# A minibinder at the histidine site of RNA 2',3'-cyclic phosphodiesterase

A histidine lies on a strand of the Bacillota RNA 2',3'-cyclic phosphodiesterase, in a site it shares with threonines, aromatic rings and many lysines and arginines. A 71-residue minibinder met this target mainly through its second helix and the preceding loop. Nothing here was measured: structures and binding effects alike were computed.

Target sequence: MAVLLPDAVKAKISEFVRPLRKLPADVKWVEEENFHLTLKFLGELTEAEVGKLDCLLAGLFTRENAFLLDYGGWGVFPSRENPRVLWIGLGGDIDYLQEIQGKVEDICADAGFPRDRKKFHPHITLGRIRSRGNLEVLLREAQNTLPSELQGSFLVERIYLMESKLSRSGPLYTPLNFYPLSRGK

Starting binder, the first lead: DEERKKAMARFLVERGLELSSLIRRDGKIYFVADGQEFLFKEAEDVSSIELMYLHEEMADIILEVKEELAQ

The two are predicted to dock like this:
Amino acid sequence: MAVLLPDAVKAKISEFVRPLRKLPADVKWVEEENFHLTLKFLGELTEAEVGKLDCLLAGLFTRENAFLLDYGGWGVFPSRENPRVLWIGLGGDIDYLQEIQGKVEDICADAGFPRDRKKFHPHITLGRIRSRGNLEVLLREAQNTLPSELQGSFLVERIYLMESKLSRSGPLYTPLNFYPLSRGK
Amino acid sequence: DEERKKAMARFLVERGLELSSLIRRDGKIYFVADGQEFLFKEAEDVSSIELMYLHEEMADIILEVKEELAQ
Repeated sequence: MAVLLPDAVKAKISEFVRPLRKLPADVKWVEEENFHLTLKFLGELTEAEVGKLDCLLAGLFTRENAFLLDYGGWGVFPSRENPRVLWIGLGGDIDYLQEIQGKVEDICADAGFPRDRKKFHPHITLGRIRSRGNLEVLLREAQNTLPSELQGSFLVERIYLMESKLSRSGPLYTPLNFYPLSRGK
Repeated sequence: DEERKKAMARFLVERGLELSSLIRRDGKIYFVADGQEFLFKEAEDVSSIELMYLHEEMADIILEVKEELAQ
């Protein structure tokens, strides 16, 4: 389950990442078209699982309002001492995003997908750090080139049901369906 | 646990099994390859997003192991 980003936002994030891609650090970079906000990872889904999720999700968000998020700031997971994932942060209506994610968790649990015990930390993955080679250069350049402040807003109007499959060039994320939020008055 | 990840990758490659997904069940992580489930480890606190990252990492390791064994 994910929020997809407008093309303009993806292009802007790609602009920030471009200098880092040139570094000799061992990073599997996310391609521009694949930048997204993950609410819950479900992996590869059977037709039966898709049908059950779609049935449970249908109309669920029609009473929920579309809302604004900002993007900006950067960090790593799990820590600066052992970084494995480089990301850009989110701002704006984060409390409402947390509510929406909570509803996603509830529905996925009803469909047989275990709840996450850890707190939801909204972020946009830039890449996976595969080894410690040239890591200091990467983090120093990230500090110089990645945005430390919020860069712009985008409207969240849809929640997507995504499938992830492995391919020769890495994971492939495919939107299977989407669930609109209400635009309000 | 790099050693466990590499061992699992070697196991799958040597048997000609294609990894399709990772699942969480009863506090455990399983690898799903060609419709079969293989216990990877106990993992009570793994989030779905951490499972996503593990899945992506395993794709890379499997490719590396395939290249090593093709020499």

## The second helix and first strand

The first mutant changed binder Tyr53 to Asn and Leu63 to Met, and was predicted to bind far more weakly. Tyr53 had rested against target Val85, Thr125 and Arg128 and hydrogen-bonded to His123 and Thr125, whereas Leu63 only grazed Arg168. The mutant could not be placed reliably. Losing the ring seemed the likelier cause, though neither mutation was tested alone.

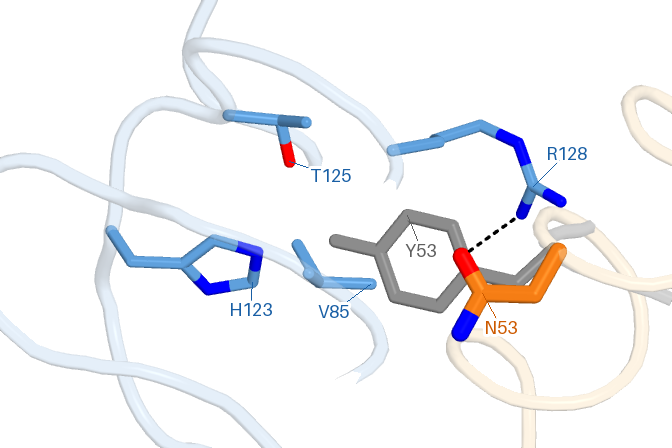
Tyr53 to Asn near target Val85, His123, Thr125 and Arg128, with the old side chain gray, the new orange and target residues blue. Each close-up shows one of several predicted models, with close polar atoms joined by dashes; a bond that most other predictions lack is treated as absent in the text.

After Ser21 to Asn in the binder's first strand, predicted affinity was higher. Serine had scarcely reached target Glu44, but the longer amide lay against it and hydrogen-bonded to its backbone, plausibly securing this edge. Binder Leu51 and His55 also gained contact with target Phe41, and His55 bonded to Ser164. This mutant became the current lead.

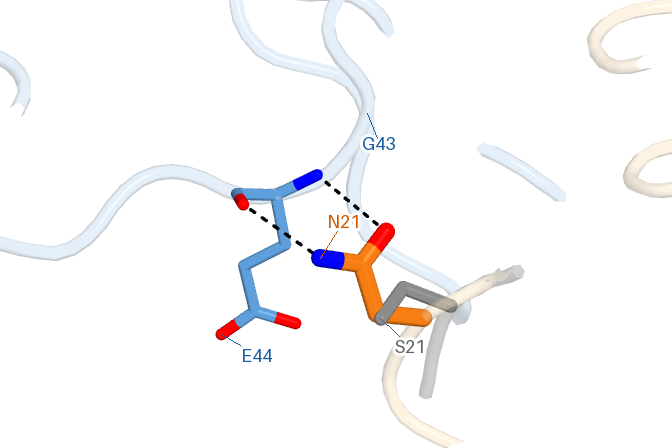
Ser21 to Asn beside target Gly43 and Glu44.

## The loop before the helix

With binder Asp45 to His and Ser47 to Ala, the design showed a large loss in computed affinity. Asp45 had touched target Lys118 and made a backbone hydrogen bond to it, while Ser47 sat against Asp116. No dependable pose emerged, suggesting that the loop helped seat the helix.

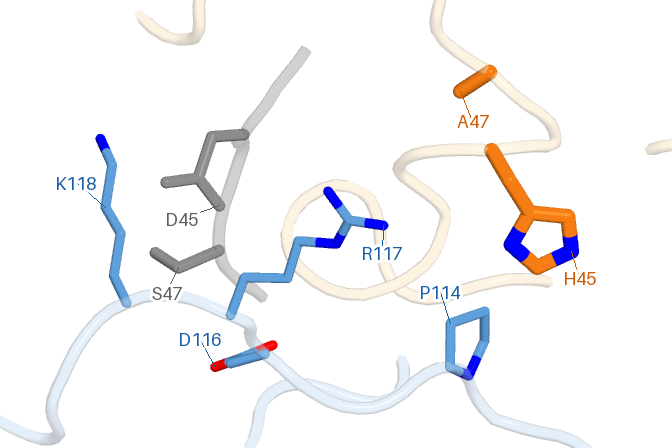
Asp45 to His and Ser47 to Ala, laid onto the earlier pose near target Asp116, Arg117 and Lys118.

Carrying Glu44 to Trp and Ser47 to Tyr, the binder was expected to fall far short of the current lead. Its Glu44 had brushed target Arg117, and Ser47 had adjoined Asp116. Bulky rings may have suited this polar loop poorly, but the mutant's placement was too uncertain to tell.

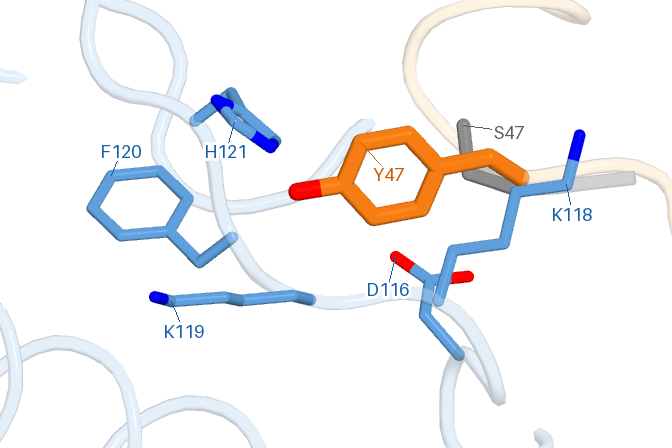
Ser47 to Tyr near target Asp116, Lys118 and Phe120.

## Charged and polar contacts

For binder Glu57 to Leu in the second helix, the prediction was weaker binding. Glutamate had lightly touched target Arg84 and Arg128, and leucine grazed only Arg128. The acid probably attracted these arginines even without close contact.

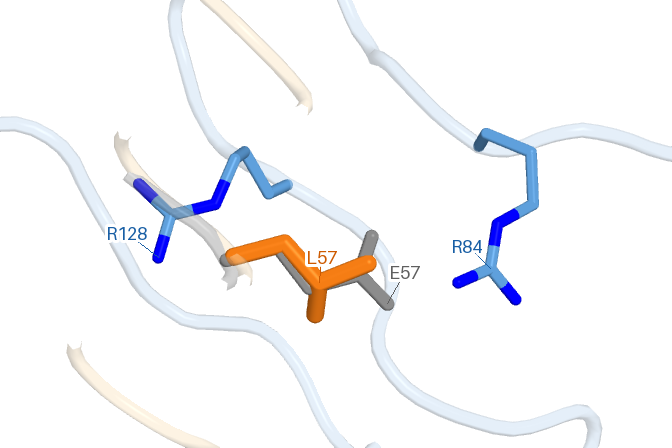
Glu57 to Leu near target Arg84 and Arg128.

The mutant with binder Ser20 to Tyr and Glu50 to Gln was predicted to perform worse than the current lead. Tyr20 made fuller contact with target Glu44, but Gln50 offered Lys118 only a hydrogen bond in place of packing and a salt bridge. The lost charge may have outweighed the added surface.

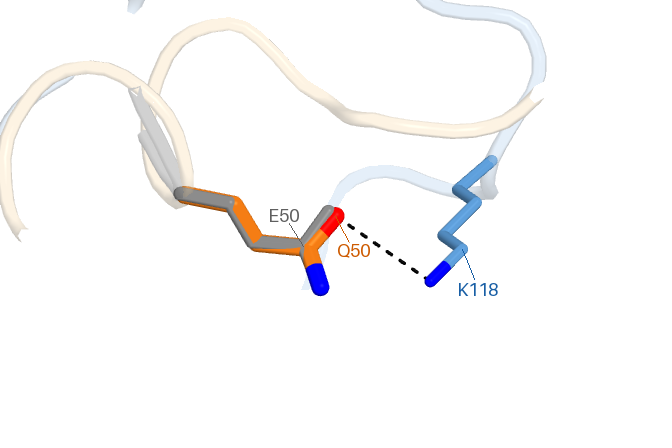
Glu50 to Gln beside target Lys118.

Following Lys5 to Glu in its first helix, the binder was modelled to bind about as strongly as before. A like charge near target Arg84 disappeared, but glutamate found no stable partner, and binder Leu51 and His55 lost their respective links to Phe41 and Ser164. The lead kept Lys5.

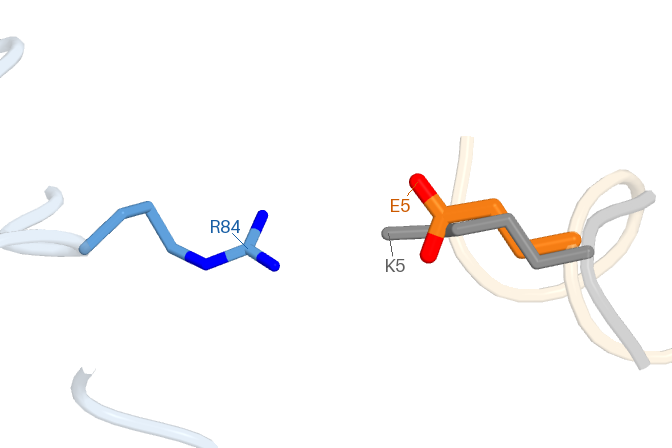
Lys5 to Glu near target Arg84.

After binder Met52 to Glu, computed affinity was essentially unchanged. Glutamate preserved methionine's packing against target Thr38 and Phe41 and added hydrogen bonds to His36 and Thr38. Those bonds perhaps only repaid the cost of stripping water from a carboxylate. Met52 stayed.

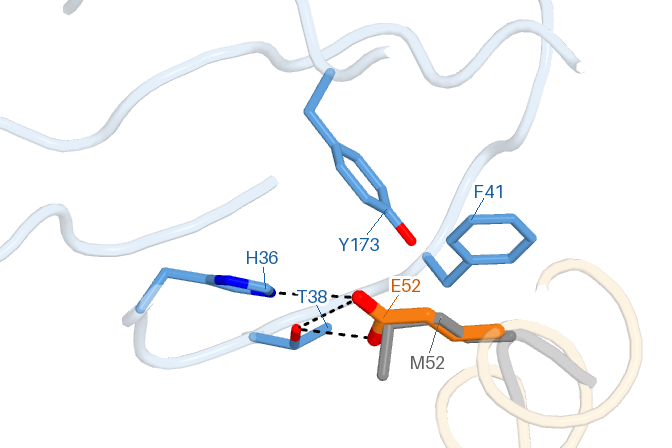
Met52 to Glu among target His36, Thr38, Phe41 and Tyr173.

With Ser20 to Asn and Asp60 to Phe, the binder showed a predicted loss in affinity. Asn20 settled against target Glu44, and the contacts of neighbouring binder Asn21 shifted. Phe60 touched target Lys28, Gly170 and Pro171 but gave up the salt bridge to Arg128, possibly a poor exchange on so basic a surface.

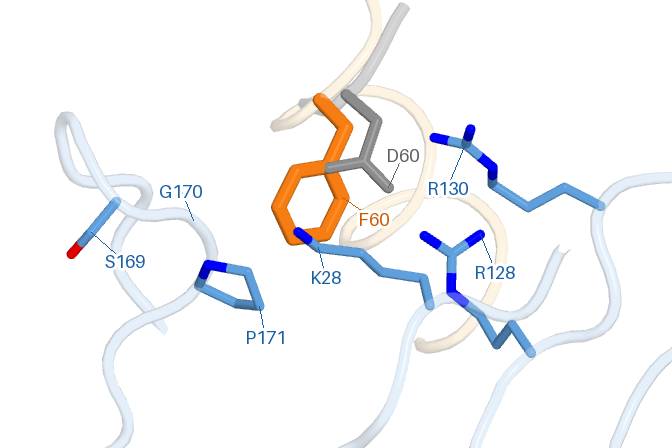
Asp60 to Phe near target Lys28, Arg128, Gly170 and Pro171.

## Along the helix face

With Ser47 to Thr and Glu56 to Asp included, the binder was expected to outbind the current lead. Thr47 kept a small hydroxyl-bearing side chain against target Asp116 and also reached Lys118. Asp56 still touched Arg128 and Pro171 and hydrogen-bonded to Tyr173, but lacked glutamate's salt bridge to Arg128. Binder Ser48 also lost its side-chain bond to Asp116, so the contacts did not clearly explain the gain. Both mutations were carried forward.

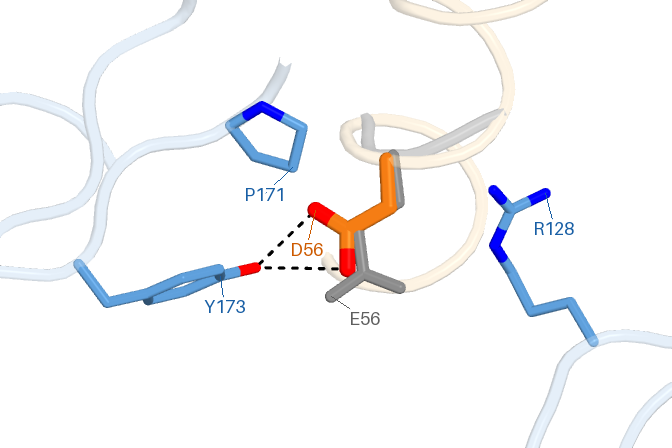
Glu56 to Asp beside target Arg128, Pro171 and Tyr173.

For binder Ile49 to Ser with Tyr53 to Trp, the computed verdict was far worse. Isoleucine had fitted against target Thr38, Phe120 and His123, whereas serine hardly reached His123. Tryptophan touched Phe77, Val85 and His123 and still bonded to Thr125, but lacked tyrosine's hydrogen bond to His123. Either mutation could have spoiled the fit around the histidine.

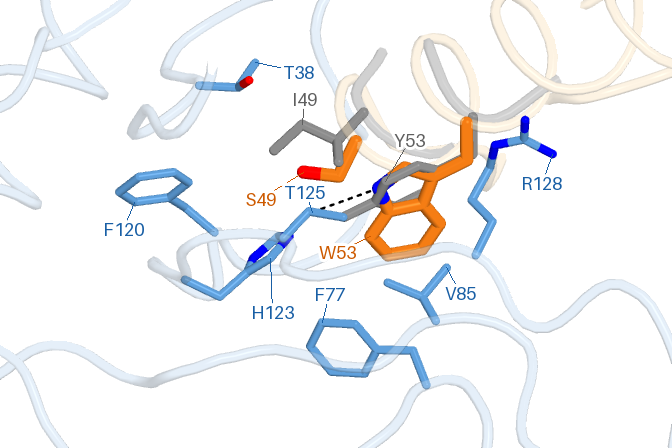
Ile49 to Ser and Tyr53 to Trp among target Thr38, Phe77, Val85, Phe120, His123 and Thr125.

The binder's Ser48 to Ala mutant was predicted to perform far worse than the current lead. At the start of the helix, alanine retained contact with target Lys40 and Phe41 and the backbone bond to Asp116, but could not hydrogen-bond to the Phe41 backbone. Binder Ile49, Leu51 and Met52 lost some packing, and new salt bridges from Asp56 did not compensate. The hydroxyl apparently held the helix in position.

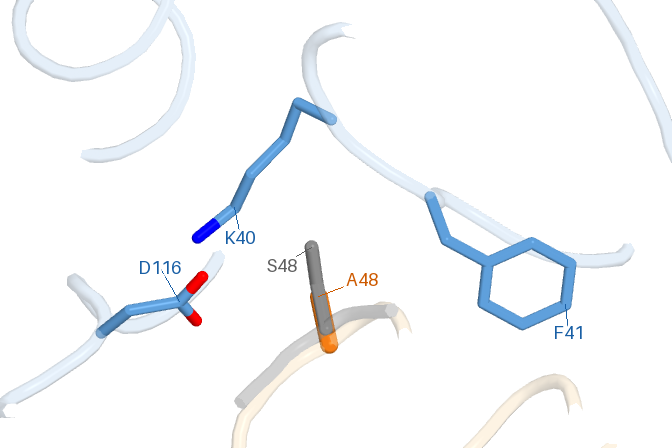
Ser48 to Ala beside target Lys40, Phe41 and Asp116.

Following Ile29 to Val and His55 to Arg, the binder was modelled to bind more strongly. Position 29, in the second strand, made no lasting target contact in either form. Arg55 kept histidine's contacts with target Phe41, Ser164 and Leu166, and added packing against Ser164 and a hydrogen bond to its backbone. Arginine's reach offered a plausible explanation, although Val29 may have contributed. Both entered the lead.

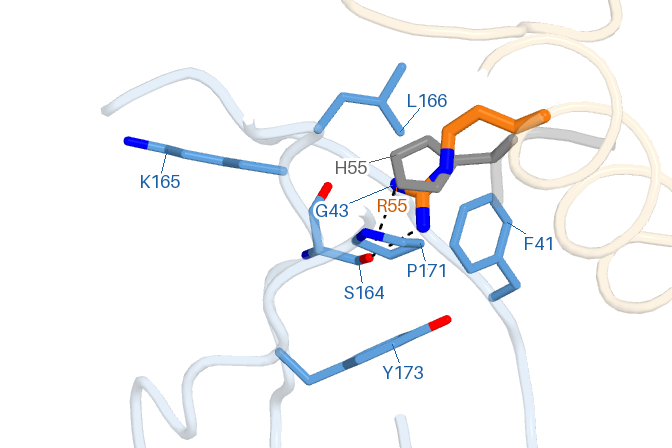
His55 to Arg near target Phe41, Ser164 and Leu166.

## The rim and the scaffold behind it

After binder Glu44 to Met and Asp60 to Ala, predicted affinity was lower. In this lead, the acids formed salt bridges with target Arg117 and Arg128, respectively. Methionine kept only the packing on Arg117, and alanine lost contact, again suggesting that charge pairing mattered.

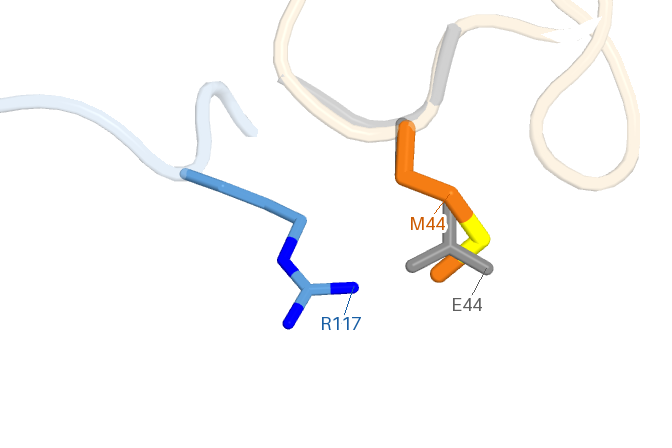
Binder Glu44 to Met beside target Arg117.

With Arg25 to Lys and Phe38 to Tyr, the binder showed computed affinity close to the current lead's. Neither strand position engaged the target before or after these conservative mutations, which were not kept.

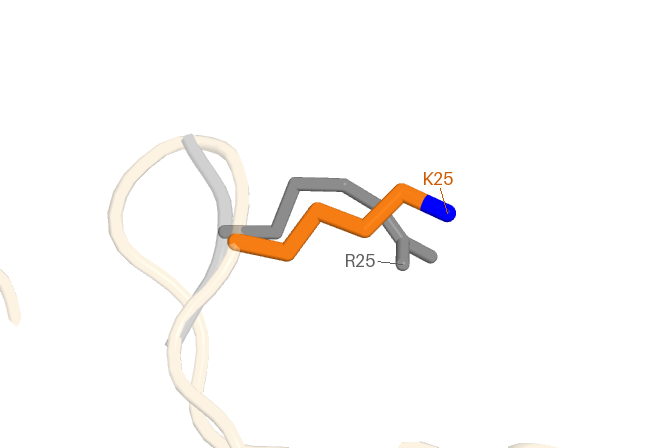
Arg25 to Lys, with no target residue close enough to draw.

Carrying Val46 to Ile, the binder was expected to track the current lead closely. Although it sat in the contacting loop, neither side chain steadily touched the target. Binder Arg55 lost its packing on Ser164 at no evident cost, and Val46 remained.

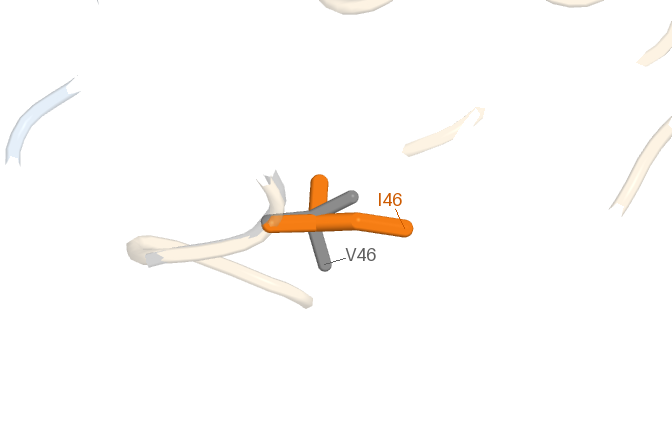
Val46 to Ile, with no target residue in range.

For binder Leu12 to Phe with Gln36 to Lys, the prediction was no real difference. These positions, in the first helix and third strand, stayed off the interface, so the added bulk and charge presumably went unfelt. Neither mutation was adopted.

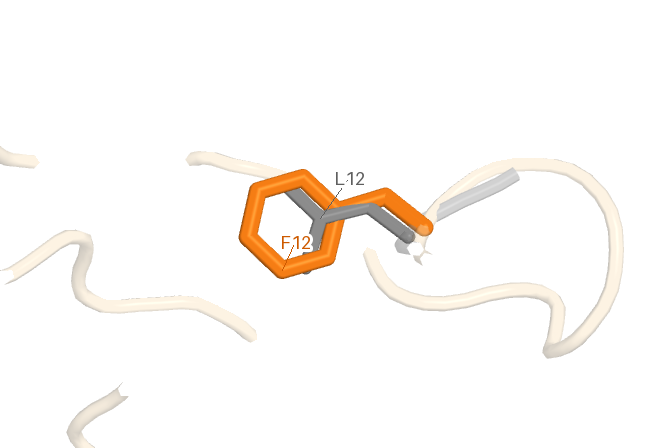
Leu12 to Phe, with no target residue near enough to show.

The binder's Ile23 to Leu mutant was predicted to perform on par with the current lead. Neither isomer made sustained target contact from the first strand, and Ile23 was retained.

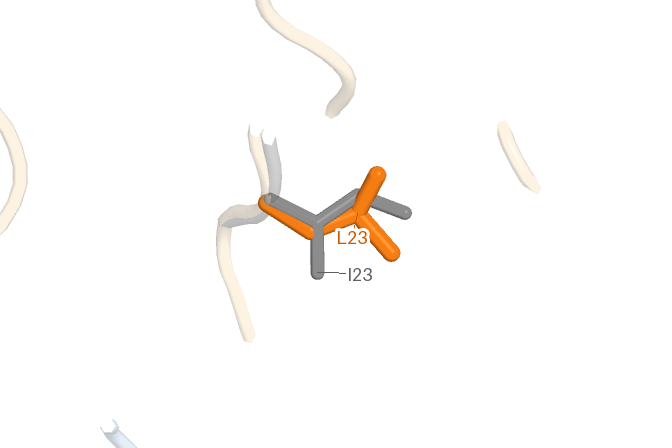
Ile23 to Leu, with no target residue within drawing distance.

## The interface as a whole

The best design carried Ser21 to Asn, Ile29 to Val, Ser47 to Thr, His55 to Arg and Glu56 to Asp. It was predicted to bind far better than the starting binder, through a confidently modelled interface.

Final sequence: DEERKKAMARFLVERGLELSNLIRRDGKVYFVADGQEFLFKEAEDVTSIELMYLRDEMADIILEVKEELAQ

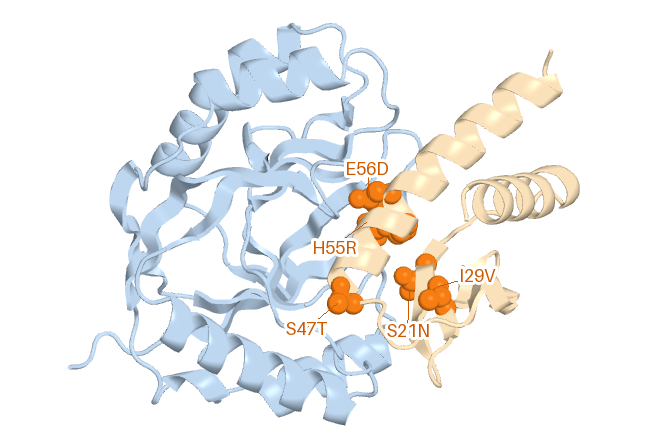
The final complex, with the target pale blue, the binder pale orange and the side chains that differ from the start as orange spheres.

The predictions favored a binder helix anchored by Ser48, whose hydroxyl bonded to the target's Phe41 backbone, with hydrophobic Ile49 and hydrogen-bonding Tyr53 around target His123. They also favored polar side chains long enough to reach target backbone, as with Asn21 and Arg55, along with a small Thr47 and a short Asp56. Of those gains, only Asn21 was tested alone.

Acids at binder positions 44, 50, 57 and 60 complemented target Arg117, Lys118, Arg84 and Arg128, and every mutant that removed one fared worse. Position 52 accepted methionine or glutamate, and mutants altered only outside the interface changed little. The changes to avoid, by these predictions, were deleting the Ser48 hydroxyl, neutralizing those acids and, on the evidence of paired mutations, reshaping positions 49 and 53 or drastically altering the loop before the helix.